Substitutions in a nanobody designed against a DUF2185 domain-containing protein

The target is a bacterial DUF2185 domain-containing protein, with this sequence: MKYPFSEQQNTACIVCRHFMEGKRPALFVSHDDDGWWQFLCGDDNFEEDARIISIFEAFTLDETIGKLADLPCGCCAERETKDSEWSAFRAEE

The starting nanobody, numbered sequentially along its chain, is: QVQLVESGGGLVQAGGSLRLSCAASGFPDEPNAMAWYRQAPGKEREWVAAILVETGATKYADSVKGRFTISRDNAKNTVYLQMNSLKPEDTAVYYCYVLTDDEYWGQGTQVTVSA

The predicted pose of the binder on its target:
């Protein structure tokens, strides 16, 4: 899949360490109101485990996040497994 | 050559404040993001705070929210970490991190918070 995000490939995003190390897929994604992207594995992925990498690196680790390239700021998406469809929704205030 | 120079570390009593600085120079491309990480003895390096250069948007680890503030000097490639209400568990070597097309790390500055 070709890089589908409108952001430049070197744009920073937040990931959890388990996702970055390839141990868990992205299961919760947030495109925040302030423009930050977050790609998280869903469980117990909190706080000190976060890392800053490029969106291109995140996409290389799990190309299925590319289906969310058009997710607007202020929205989230989640799924139960890597093979499940993303369910998008607006983040609460 | 690319240089990241941290400063502002030191010894402080619990409840005190420190301001860390990271002067960045020599980058061939404009930075996309700047961040601070820290590493306590015997622990893995952990993320503390980040700022997007283009928008100024900030994010913080939960352990430091409300106490630490990351900021950037728009006229220079300098990033700051204002650390307030310091606790002994904040004791660590603090590393400056810059993301461009590549990742760059500083050499670290020691912060020690005594009880």
């Amino acid at each position: 899949m070709k890089y589908p995000f409108s952001e430049q490939q070197n744009t920073a995003c937040i990931v959890c360490r388990h996702f970055m190390e390839g141990k868990r897929p992205a299961l919760f994604v947030s495109h925040d109101d302030d423009g930050w992207w977050q790609f998280l594995c869903g469980d117990d992925n909190f706080e000190e485990d976060a890392r800053i990498i490029s969106i291109f690196e995140a996409f290389t680790l799990d190309e299925t996040i590319g289906k969310l390239a058009d997710l607007p700021c202020g929205c989230c998406a989640e799924r139960e497994t890597k093979d499940s469809e993303w369910s998008a929704f607006r983040a609460e205030e | 050559q690319v240089q990241l120079v941290e400063s502002g570390g030191g010894l402080v009593q619990a409840g005190g404040s420190l301001r860390l600085s990271c002067a960045a120079s020599g980058f061939p491309d404009e930075p996309n993001a700047m961040a601070w990480y820290r590493q306590a003895p015997g622990k893995e390096r952990e993320w503390v705070a980040a700022i997007l250069v283009e928008t100024g948007a900030t994010k913080y680890a939960d352990s430091v929210k409300g106490r630490f503030t990351i900021s950037r000097d728009n006229a220079k490639n300098t990033v700051y970490l204002q650390m307030n209400s310091l606790k002994p568990e904040d004791t660590a070597v603090y590393y400056c991190y810059v993301l461009t097309d590549d990742e760059y790390w500083g050499q670290g500055t020691q912060v020690t918070v005594s009880a």

All structures and binding outcomes described here are computed predictions, not measurements.

The first mutant, Thr58Ala, scores above the starting design and becomes the running best. This CDR2 position only grazes target Asp34 and Trp36 with either side chain. The gains appear elsewhere: binder Trp47 packs against target Glu47, binder Lys65 forms a salt bridge with that glutamate, and binder Leu99 meets target Ser54. The smaller residue may let the nanobody settle differently, but its own contacts do not explain the result.

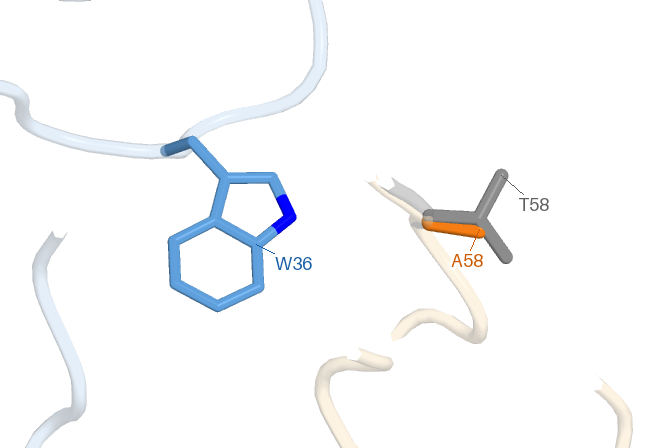
Thr58Ala beside target Trp36, with the old side chain in gray, the new one in orange and target residues in blue. Throughout, dashed lines are the polar contacts of just the one model drawn; the discussion ignores those that don't recur across predictions.

With Asn32His in CDR1, predicted affinity falls. The asparagine packs against target Asn10 and Thr11 and hydrogen-bonds to Asn10 and the backbone of Ala12. Histidine keeps only the Asn10 interactions, and binder Trp47 and Lys65 lose touch with target Glu47. The ring probably fits poorly where a short polar side chain reaches the target backbone.

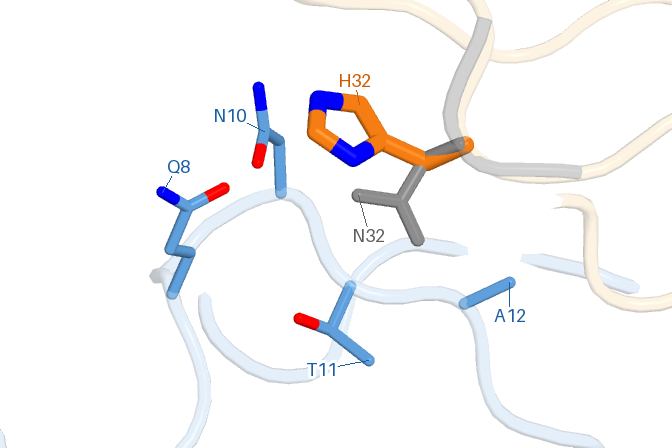
Asn32His with target Gln8, Asn10, Thr11 and Ala12.

Leu52Lys/Thr100Asp/Glu103Tyr ranks higher than the running best, and all three substitutions are carried forward. In CDR2, Lys52 packs against target Trp36 as leucine did, and adds a hydrogen bond to the backbone of target Gly35. In CDR3, position 100 stays marginal to target Asn10, while Tyr103 removes a negative charge near target Glu57, which it only brushes. Binder Asn32 loses its hydrogen bond to target Asn10, and binder Leu99 leaves target Ser54. The new bond and the relief of repulsion are both plausible benefits, but this mutant cannot separate them.

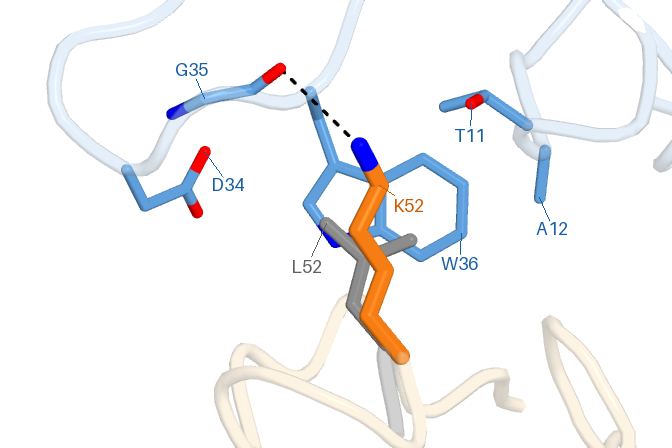
Leu52Lys with target Thr11, Ala12, Asp34, Gly35 and Trp36.

Tyr97Lys scores far below the running best. This CDR3 tyrosine packs against Ile52, in a target strand, and hydrogen-bonds to its backbone, whereas lysine hardly reaches it. Binder Leu99 picks up contact with Ile52, but other contacts with target Asn10, Thr11 and Arg51 disappear. A flexible, charged chain seems a poor replacement for a ring that both covers a hydrophobic side chain and presents a hydroxyl to the backbone.

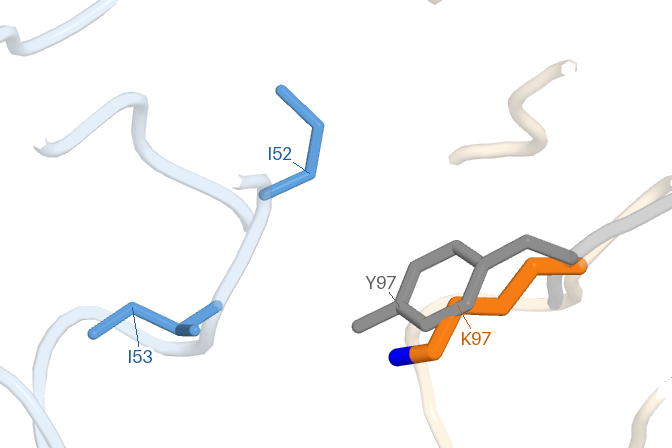
Tyr97Lys with target Ile52 and Ile53.

Lys59Arg, in CDR2, is predicted to be harmful. Both residues form salt bridges with target Asp32 and Asp34 and pack against target Ile14, Asp32 and Trp36. The contacts therefore leave the drop unexplained, although the broad guanidinium group may fit less well than the compact amine of lysine.

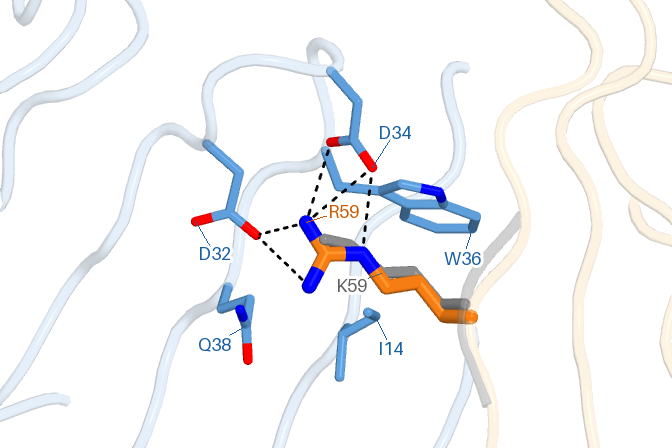
Lys59Arg with target Ile14, Asp32, Asp34, Trp36 and Gln38.

Predicted affinity falls sharply with Tyr97Phe/Leu99Tyr/Asp100Gln, all in CDR3. Phe97 still packs against target Ile52 but lacks the hydroxyl that bonded to its backbone. Tyr99 keeps leucine's contact with target Ala12 and trades Ile53 for Ser54, and Gln100 makes no lasting contact. In the framework, binder Trp47 comes off target Ile52 while binder Ala61 meets target Glu47. The missing hydrogen bond is a likely contributor, consistent with Tyr97Lys, but the bulkier residue at 99 could also be responsible.

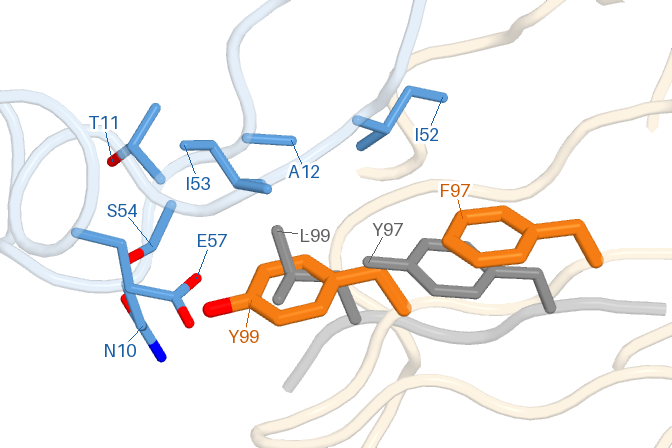
Leu99Tyr and Tyr97Phe with target Asn10 to Ala12, Ile52 to Ser54, and Glu57.

Lys59Leu ranks much lower than the running best. Leucine preserves the packing against target Ile14 and Trp36 but cannot form salt bridges with target Asp32 and Asp34. The framework also shifts: binder Tyr37 and Arg45 lose target Arg51, binder Trp47 moves from target Ile52 to Ile14, and binder Glu46 comes close to the like charge of target Glu48. Since arginine costs less than leucine, positive charge appears to be the main requirement here, with shape secondary.

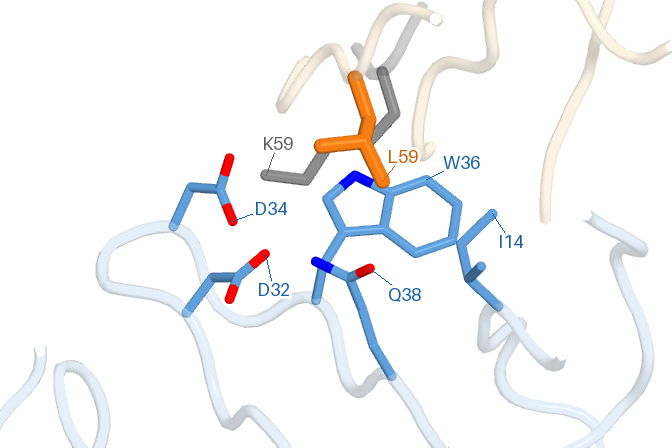
Lys59Leu with target Ile14, Asp32, Asp34, Trp36 and Gln38.

With Asn32Asp, predicted affinity rises, and this mutant becomes the running best. Aspartate keeps the packing against target Thr11 and the hydrogen bond to the backbone of Ala12, but gives up packing against Asn10. Binder Asp101 also loses its hydrogen bond to Asn10, while binder Lys52 gains contact with target Ala12. Unlike histidine, aspartate preserves the shape of asparagine, and its charge may strengthen the backbone bond or help position Lys52.

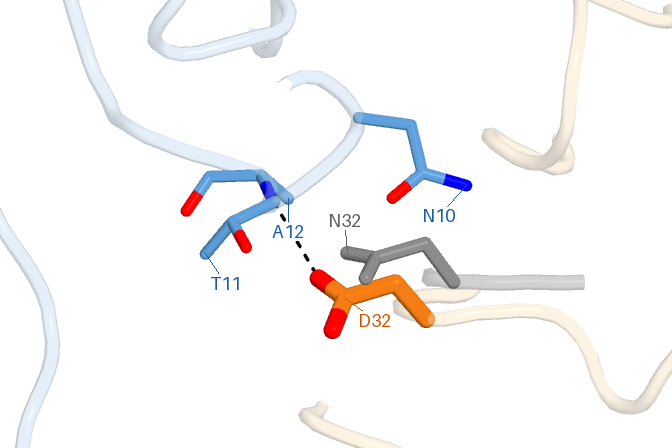
Asn32Asp with target Asn10, Thr11 and Ala12.

Ile51Phe scores below the running best. This CDR2 position has only glancing contact with target Trp36 before and after, and the only gain is binder Leu99 packing against target Ile53. The interface offers no clear explanation, so the cost may lie in fitting a ring within the nanobody itself.

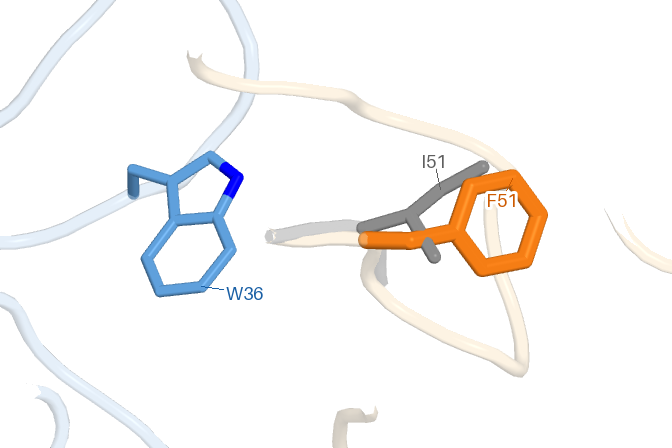
Ile51Phe beside target Trp36.

Ala57Ile, also in CDR2, ranks lower. Like alanine, isoleucine packs against target Asp34 and hydrogen-bonds through its backbone to target Trp36, and binder Leu99 adds contacts with target Asn10 and Ile53. No lost contact accounts for the result. A larger hydrophobic group may simply be unwelcome beside the acidic Asp34 loop.

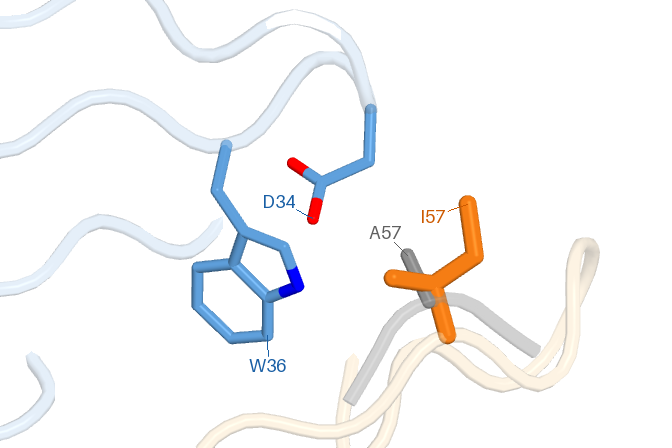
Ala57Ile with target Asp34 and Trp36.

Asp100Glu is predicted to be harmless, scoring about level with the running best, and is not kept. Either acid sits at the fringe of target Asn10. Binder Leu99 gains contact with target Ile53 and binder Lys52 loses packing against target Ala12. The extra methylene seems to matter little at so peripheral a position.

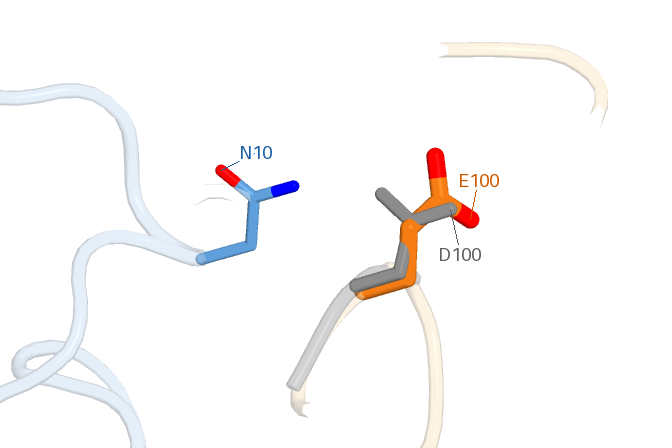
Asp100Glu beside target Asn10.

Lys52Leu, which restores the starting residue, scores far below the running best. In the current design, the lysine packs against target Ala12 and Trp36 and hydrogen-bonds to the backbone of Ala12. Leucine retains only the Trp36 packing. Binder Asp32 also loses its bond to the Ala12 backbone and, along with binder Asp101, bonds to target Asn10 instead, while binder Tyr103 loses a hydrogen bond to the backbone of target Ser54. This mutant isolates the value of Lys52, at least with Asp32 present, and suggests that the two binder residues cooperate in holding target Ala12.

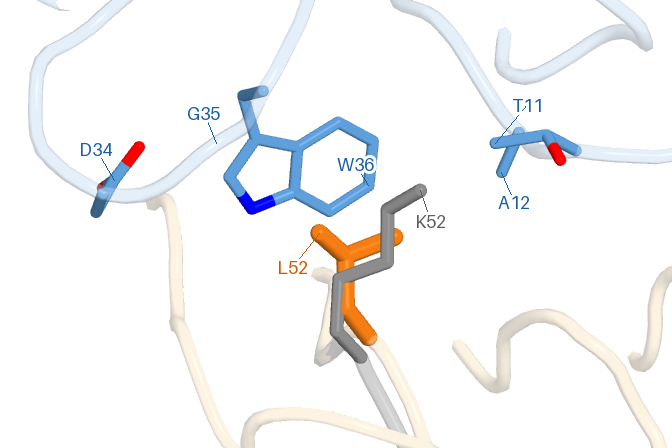
Lys52Leu with target Thr11, Ala12, Asp34, Gly35 and Trp36.

Ala35Val/Ala57Leu/Lys59Phe is predicted to be strongly harmful, and the nanobody adopts a different pose. Position 35, in CDR1, remains marginal to target Ile52. Leu57 loses alanine's contacts with target Asp34 and Trp36. Phe59 leaves the target's Ile14, Trp36 and aspartates and lies against its Ala50, Arg51 and Ile52. Loss of the salt bridges probably contributes, as Lys59Leu suggests, but no single substitution can be blamed for the change of pose.

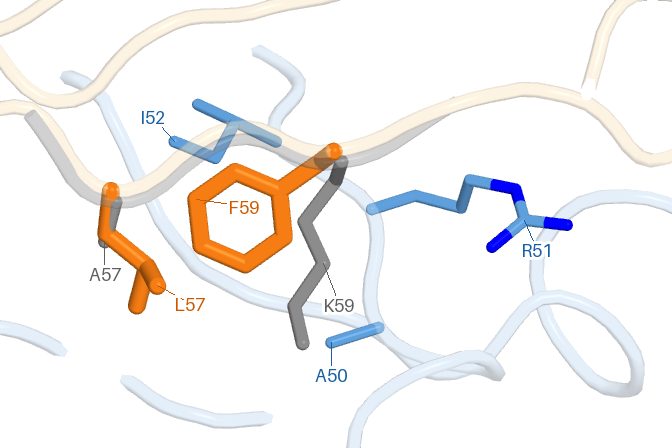
Lys59Phe and Ala57Leu with target Ala50, Arg51 and Ile52, with the old binder laid onto the new pose.

For Ala57Leu/Tyr97Gln/Asp101Glu, predicted affinity falls steeply. Leu57 still packs against target Asp34 but loses the backbone hydrogen bond to Trp36. Gln97 scarcely contacts target Ile52, giving up both the packing and the hydrogen bond of tyrosine. Position 101 stays peripheral to target Asn10, and binder Leu99 gains target Ile53. The losses at 57 and 97 could each contribute, since separate substitutions at both positions also score lower.

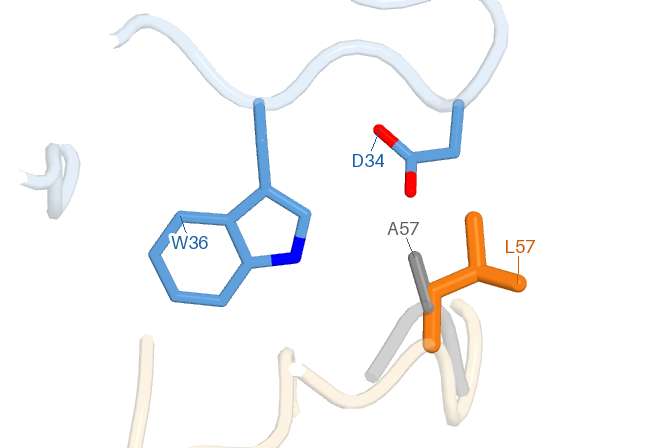
Ala57Leu with target Asp34 and Trp36.

Ala50Pro/Leu99Glu/Asp100Asn ranks lower than the running best. In CDR2, Pro50 keeps alanine's packing against target Trp36 and Ile52. Glu99 exchanges leucine's contacts with target Ala12 and Ser54 for Ile53 and brings a negative charge near target Glu57, while Asn100 has no stable partner. Binder Asp32 and Ala33 gain packing, but the framework loses contacts with target Arg51 and Ile52, and binder Glu46 approaches target Glu48. Charge repulsion is a reasonable explanation, though an effect of proline on the backbone cannot be excluded.

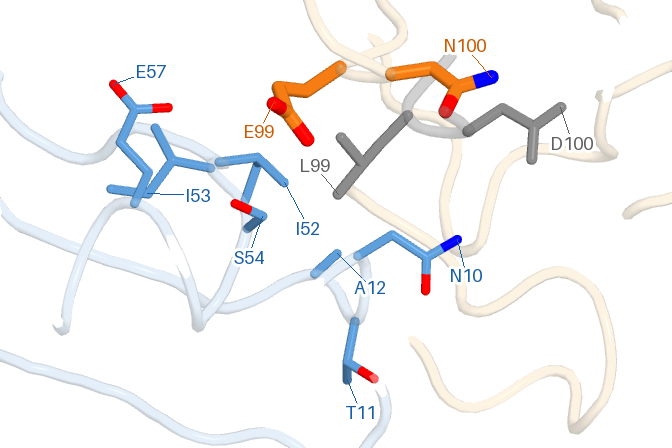
Leu99Glu and Asp100Asn with target Asn10 to Ala12, Ile52 to Ser54, and Glu57.

Predicted affinity falls with Lys59Arg/Asp100Leu/Asp101Thr. Arginine again reproduces the salt bridges and packing of lysine. Leu100 only skims target Asn10, and Thr101 loses even that slight contact. Binder Lys52 stops packing against target Ala12 and binder Tyr103 loses its bond to the target Ser54 backbone, while binder Leu99 gains target Ile53. Lys59Arg scores lower on its own, so the result says little about the CDR3 substitutions.

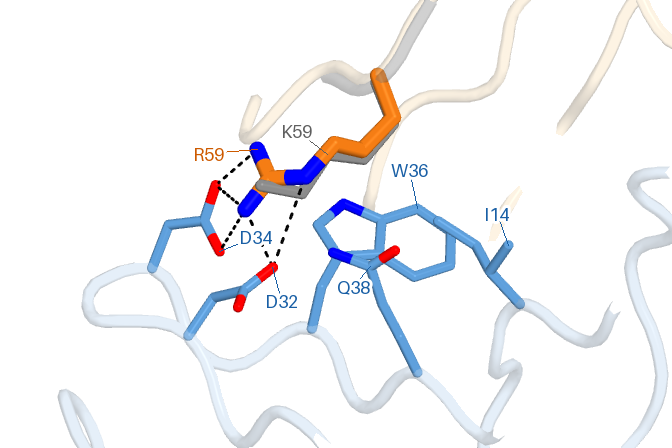
Lys59Arg with target Ile14, Asp32, Asp34, Trp36 and Gln38.

The best design overall is Asn32Asp/Leu52Lys/Thr58Ala/Thr100Asp/Glu103Tyr, which ranks far higher than the starting nanobody and has a confidently predicted interface. Its sequence is: QVQLVESGGGLVQAGGSLRLSCAASGFPDEPDAMAWYRQAPGKEREWVAAIKVETGAAKYADSVKGRFTISRDNAKNTVYLQMNSLKPEDTAVYYCYVLDDDYYWGQGTQVTVSA

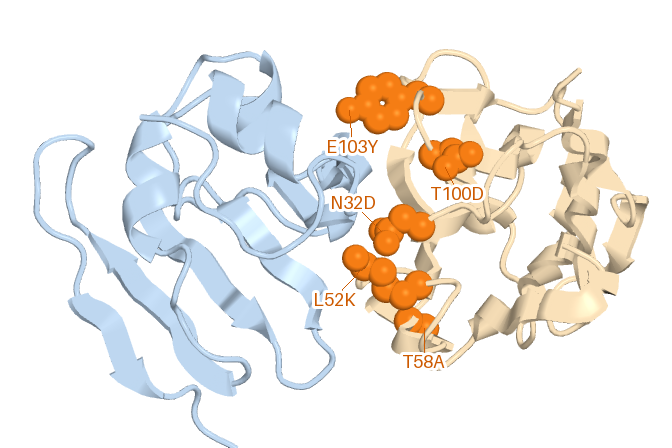
The final complex, with the target in pale blue, the binder in pale orange and side chains that differ from the start as orange spheres.

Against this target, the predictions favor side chains that combine packing with a precisely placed polar group. Binder position 59 calls for lysine, lying against target Ile14 and Trp36 and pairing with target Asp32 and Asp34. Position 97 calls for tyrosine, which covers target Ile52 and bonds to its backbone. The backbone of target Ala12 is best served by a short acidic residue at binder position 32 together with lysine at 52, which also packs against target Trp36.

Around these, the best model has alanine at binder positions 57 and 58, isoleucine at 51 and leucine at 99. Its Tyr103 packs against target Ile53 and Glu57 and hydrogen-bonds to Glu57 and the Ser54 backbone, although that substitution is never tested alone. Position 100 accepts either acid. In the framework, binder Tyr37, Arg45 and Trp47 hold the target strand from Ala50 to Ile52, and binder Glu44 pairs with target Arg17, but these positions are not varied. The predictions argue against bulkier residues at binder positions 32, 51 and 57, against replacing Lys52 or Tyr97, against any loss of charge or even arginine at 59, and, more tentatively, against acidic side chains near target Glu57.